# Swapping side chains in a minibinder for a Streptomyces ATP-grasp protein

The target is an ATP-grasp domain-containing protein from Streptomyces.

Target sequence: MGAMAKQIRRQLQEAAEKHQFTRLVRALPDSDELEGFVIEATPAWTLIAECGRLALDGFVALRTRDIVQVRRRGSHDLTVRWLQRHGPWPPPEPRGELSLTDVRSLVESVSRHYHLISVFEEDLNPGAVYIGAPVRTGKKRLKLLEVNPRARWAAAPSSFRYDDITRIDFDDRYNTVLHALAGPPPRA

Starting binder: MSKEKVYTDEEWWAKTLVHLIRGELEIVVIGNYVRVKRPDGSVLDARVPIEDLTSKHRRIVKMFLKAS

Every structure and effect on binding described here comes from computation, not experiment.

## A to R at position 14

A14, in the binder's first helix, has no lasting contact with the target. If you swap it for R, predicted binding goes up. R14 finds no steady partner either, so the contacts leave the gain unexplained. This variant becomes the reference, the best design so far, on which further swaps are made.

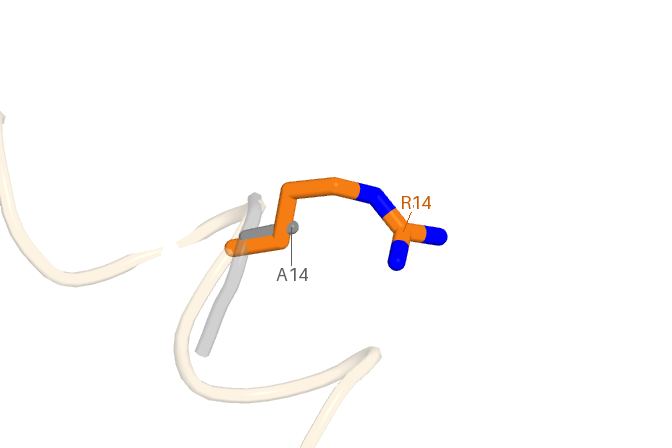
A to R at position 14, old side chain gray and new orange, with no target residue (blue in other close-ups) near enough to draw. Only one of the repeated predictions is pictured each time, with dashes for its possible hydrogen bonds; some don't hold up in repeat predictions, and the text doesn't count them.

## E to D at 26, M to Q at 63, A to L at 67

The binder's strand residue E26 has no steady partner. In its second helix, M63 rests against target V129, I131 and Y174, and A67 against target P149. Against the reference, this trio likely wins on predicted binding, and it carries forward.

D26 forms a salt bridge with target R150, Q63 hydrogen-bonds to the target's V129 backbone, and L67 covers target P149 and R150. Any of these could account for the gain.

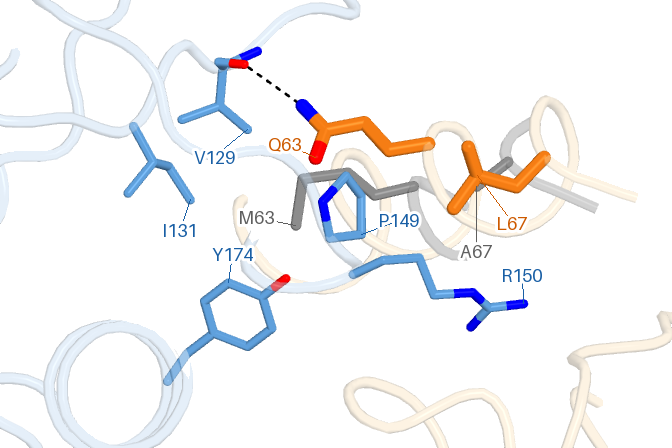
M to Q at 63 and A to L at 67, with target V129, P149 and R150.

## V to P at 18, Q to H at 63, F to L at 64

Binder V18 grazes target V177 and L181, Q63 bonds to the target's V129 backbone, and F64 lies against target P149 and R150. Per the model, these swaps probably lower affinity sharply.

The binder shifts, with H63 wedged among target V129, I131, N148, P149 and Y174, and L64 moving onto that same tyrosine. Proline may also strain the first helix, but this variant cannot separate the causes.

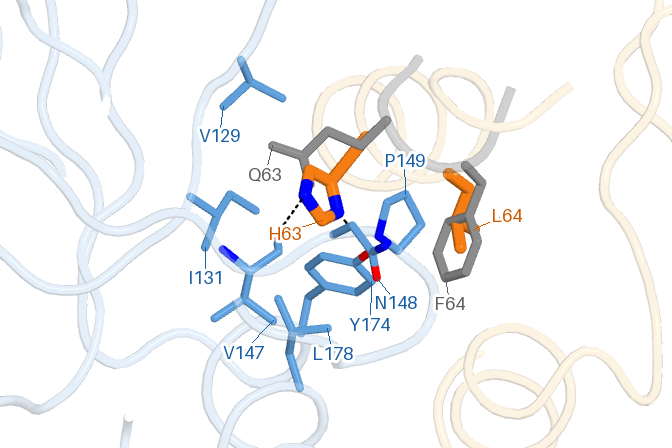
Q to H at 63 and F to L at 64 near target P149 and Y174, with the old binder overlaid on the new pose.

## Q to H at position 63

Now only Q63, the binder's link to target V129 and P149, changes. With this swap, predicted binding falls steeply.

H63 makes more contacts, including hydrogen bonds to target Y174 and the V147 backbone. Yet the binder shifts again, and its K56 loses target S118, F120 and N175. The rigid ring probably fits only by displacing the binder, so local gains come at a wider cost.

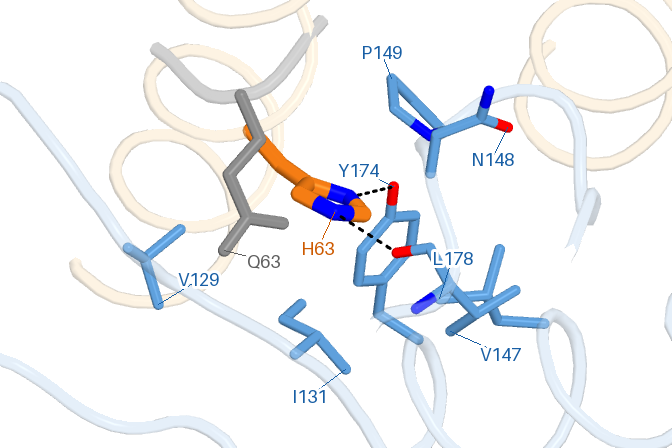
Q to H at 63 near target V129, V147 and Y174, with the old binder overlaid on the new pose.

## L to I at 17, V to M at 18, L to K at 20

In the binder's first helix, L17 sits against target Y174 and V177, V18 skims target V177 and L181, and L20 shares a backbone hydrogen bond with target R150. This variant likely loses heavily on predicted binding.

The model cannot place it reliably, so its contacts are unknown. One possibility is that isoleucine, branched close to the backbone, fits the nonpolar patch poorly.

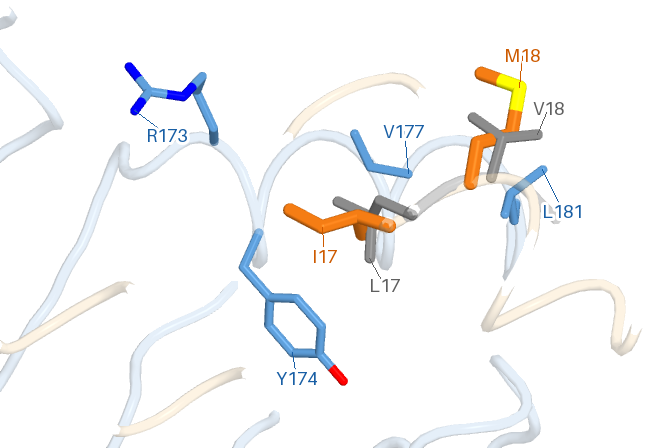
L to I at 17 and V to M at 18, with target Y174, V177 and L181.

## L to A at 17, I to R at 21

Binder L17 meets target Y174 and V177, while I21 nestles among target R150, A151, V177, L178 and L181. Modelled affinity drops sharply with these swaps.

Again no dependable arrangement emerges. Alanine removes nonpolar surface and arginine brings charge to a largely oily site; either could be responsible.

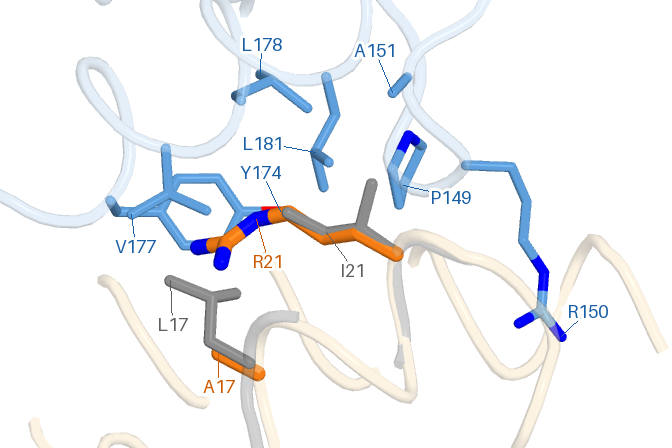
L to A at 17 and I to R at 21, with target R150, Y174, V177 and L178.

## R to A at 59, S to Q at 68

Binder R59, in the second helix, lies along target F120 and G127 to V129, bonding to the backbone of target P126 and A128. Terminal S68 has no steady partner. If you make both swaps, predicted binding goes up, giving a new reference.

A59 still touches target A128 and V129, Q68 brushes target R150, and binder L25 gains a backbone hydrogen bond with that arginine. A small side chain may seat the helix more comfortably, though neither swap is tested alone.

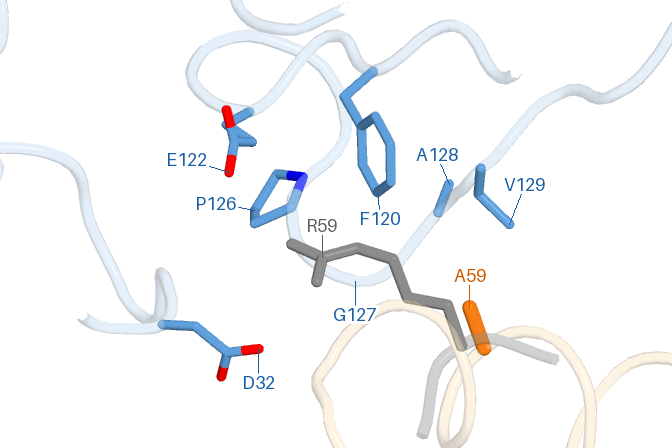
R to A at 59, with target F120, A128 and V129.

## L to V at 20, G to Q at 23, F to Y at 64

All three binder residues meet target R150: L20 through a backbone hydrogen bond, loop residue G23 faintly, and F64 by packing that extends to target P149. This set likely loses by a wide margin on predicted binding.

V20 keeps its bond, Q23 has no steady partner, and Y64 bonds to the target's P149 backbone, but binder I21 loses target V177. Valine's poor fit in helices, lost glycine flexibility or the added hydroxyl could each be at fault.

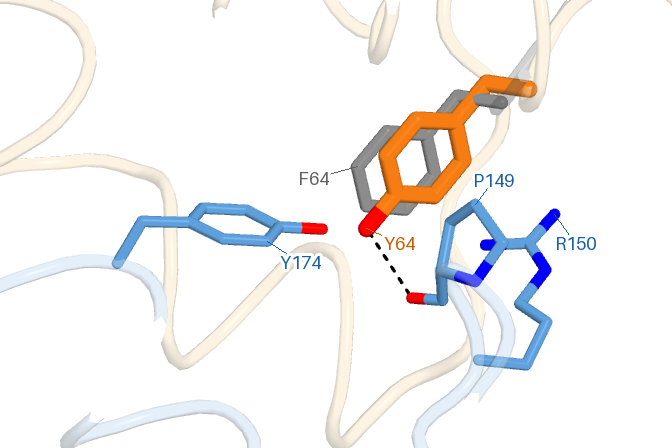
F to Y at 64, with target P149, R150 and Y174.

## K to T at position 56

Binder K56, in the second helix, forms salt bridges with target D169 and D172, hydrogen-bonds to target S118 and N175, and leans on target F120. Per the model, threonine probably lowers affinity.

T56 hydrogen-bonds to target E50, R167 and D169, but the salt bridges and the F120 contact are gone. It seems too short to fill lysine's place.

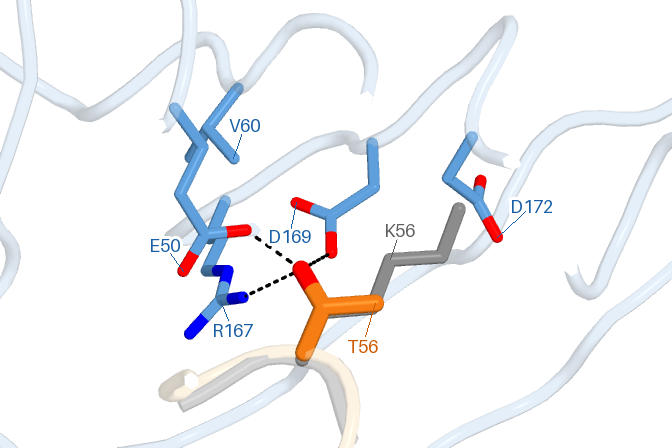
K to T at 56 near target E50, D169 and D172, with the old binder overlaid on the new pose.

## E to D at 10, I to A at 60, Q to M at 63

Binder E10 pairs with target R173, I60 rests on target Y174, and Q63 bonds to the target's V129 backbone. Make these swaps and predicted binding goes far down.

D10 keeps the salt bridge and A60 still touches target Y174, while M63 offers packing without the hydrogen bond. That missing bond or the reduced bulk at 60 may explain the drop.

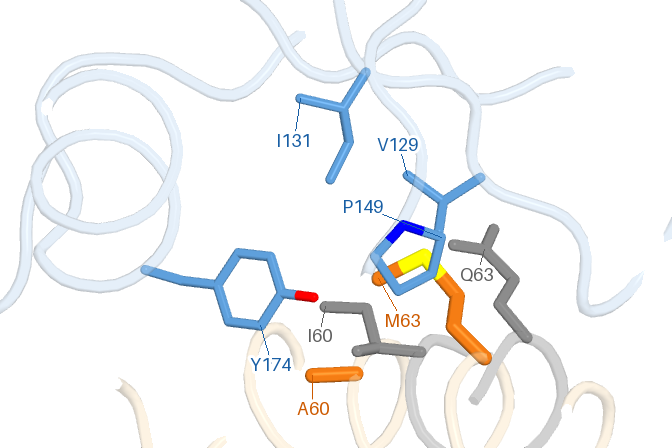
I to A at 60 and Q to M at 63, with target V129, I131 and Y174.

## T to R at 54, S to K at 55, K to T at 62

Where the binder's second helix begins, T54 grazes target D32 and S55 hydrogen-bonds to it. Further along, K62 skims target G127. This variant likely ties on predicted binding, and the reference stays.

R54 forms salt bridges with target E50 and D57, K55 forms one with target E122, and T62 has no steady partner. Binder R58 loses its bridge to target D32, which may offset the new pairs.

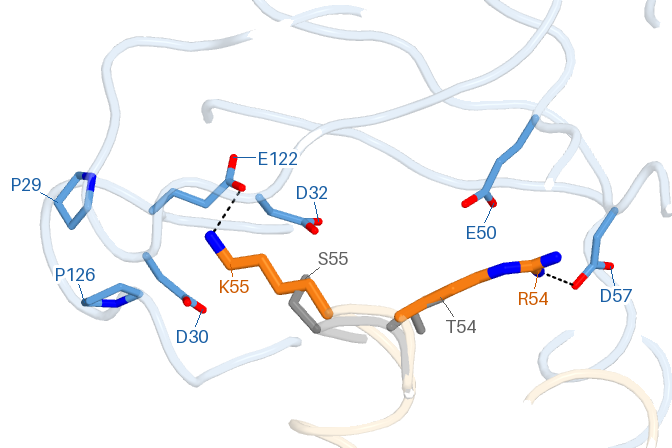
T to R at 54 and S to K at 55, with target D32, E50, D57 and E122.

## G to W at 23, S to F at 55, F to L at 64

Binder G23 brushes target R150, S55 bonds to target D32, and F64 covers target P149 and R150. Per the model, these swaps probably lower affinity.

W23 finds no steady partner, F55 lies against target D32, F120 and G127, and L64 keeps its neighbors. Binder I21, however, loses target R150, V177 and L178. Both variants replacing G23 loosen I21, hinting that the glycine helps position it.

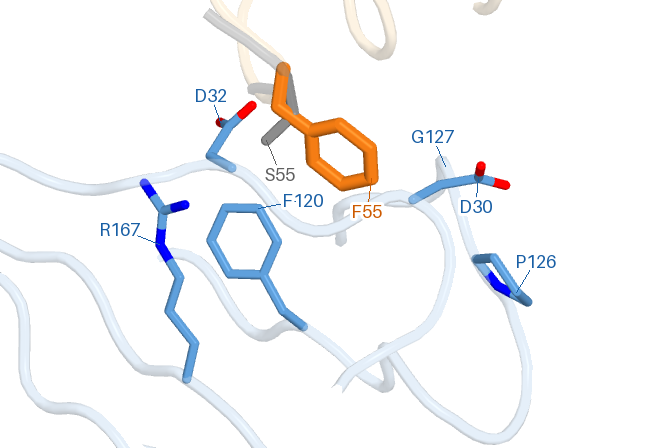
S to F at 55, with target D32, F120 and G127.

## E to H at 10, T to H at 16, S to D at 55

Binder E10 pairs with target R173, T16 in the same helix has no steady partner, and S55 bonds to target D32. With these swaps, predicted binding goes up, and all three enter the reference.

H10 settles against target R53, A55 and D57, while H16 stays unengaged. D55 forms a salt bridge with target R167, despite the nearby target acids D32 and E122. That bridge or the H10 packing plausibly supplies the gain.

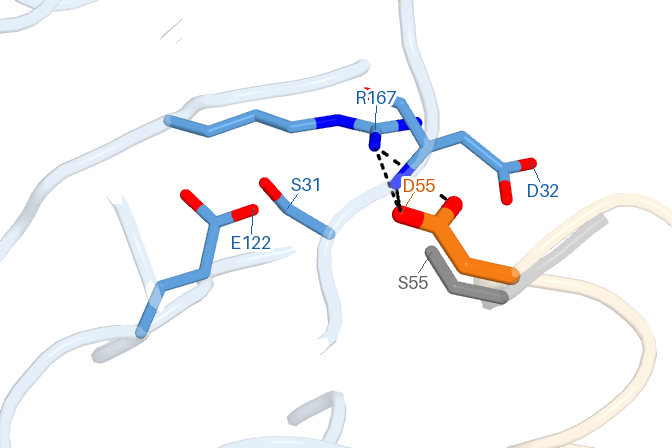
S to D at 55, with target D32, E122 and R167.

## L to D at 20, D to E at 55, K to Y at 62

Binder L20 has a backbone hydrogen bond with target R150, D55 engages target D32 and R167, and K62 just reaches target G127. Against the reference, this set likely loses heavily on predicted binding.

The model gives no trustworthy placement to inspect. Aspartate may destabilize the first helix; every variant replacing L20 fares badly, though always alongside other swaps.

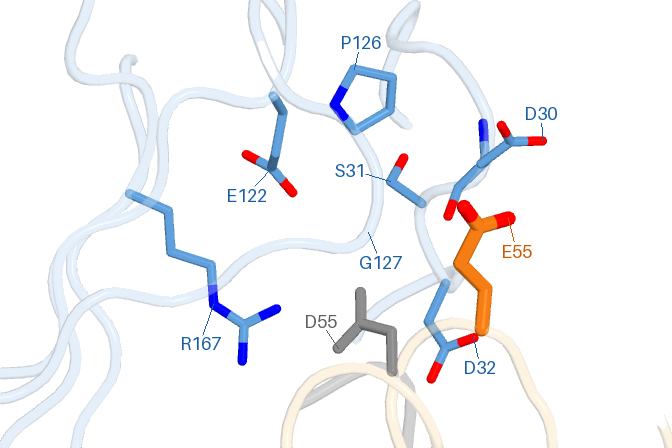
D to E at 55 near target D32, E122 and R167, with the variant overlaid on the earlier design's pose.

## K to H at 56, F to L at 64

Binder K56 contacts target S118, F120, D169, D172 and N175, and F64 rests on target P149 and R150. Per the model, this pair probably leaves affinity about the same, so it is not kept.

H56 lacks the salt bridges but bonds to target S118 and presses against target F120, V129 and Y174. L64 keeps the same partners. Ring packing may compensate for lost charge in a way threonine cannot.

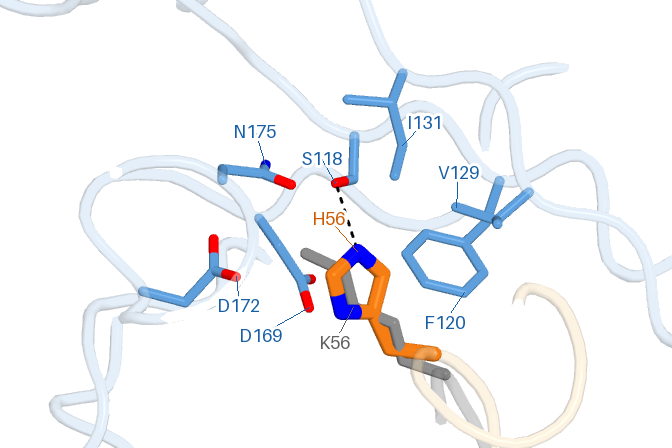
K to H at 56, with target S118, F120, D169 and D172.

## What this target wants from a binder

The best design, predicted to bind far better than the start, carries H10, R14, H16, D26, D55, A59, Q63, L67 and Q68.

Final binder: MSKEKVYTDHEWWRKHLVHLIRGELDIVVIGNYVRVKRPDGSVLDARVPIEDLTDKHRAIVKQFLKLQ

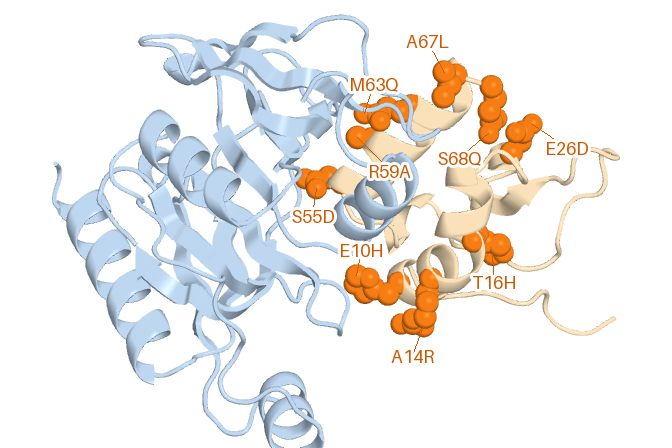
The final complex, target pale blue and binder pale orange, with side chains that differ from the start as orange spheres.

The predictions favor a nonpolar center: binder L17, I21 and I60 against the target helix around Y174 and V177, with F or L at 64 and L67 over target P149 and R150.

Around it, they favor well-placed polar groups: binder Q63 for the target's V129 backbone, and aspartates at 26 and 55 for target R150 and R167, although each arrives with other swaps. Binder position 56 appears to need enough reach for target S118 and F120, as K or H provides, while 59 can be small.

They argue against H at 63 and T at 56, each tested alone, and more tentatively against replacing binder L17, L20, I21, G23 or I60. Extra contacts offer little predicted benefit when they unseat the rest of the interface.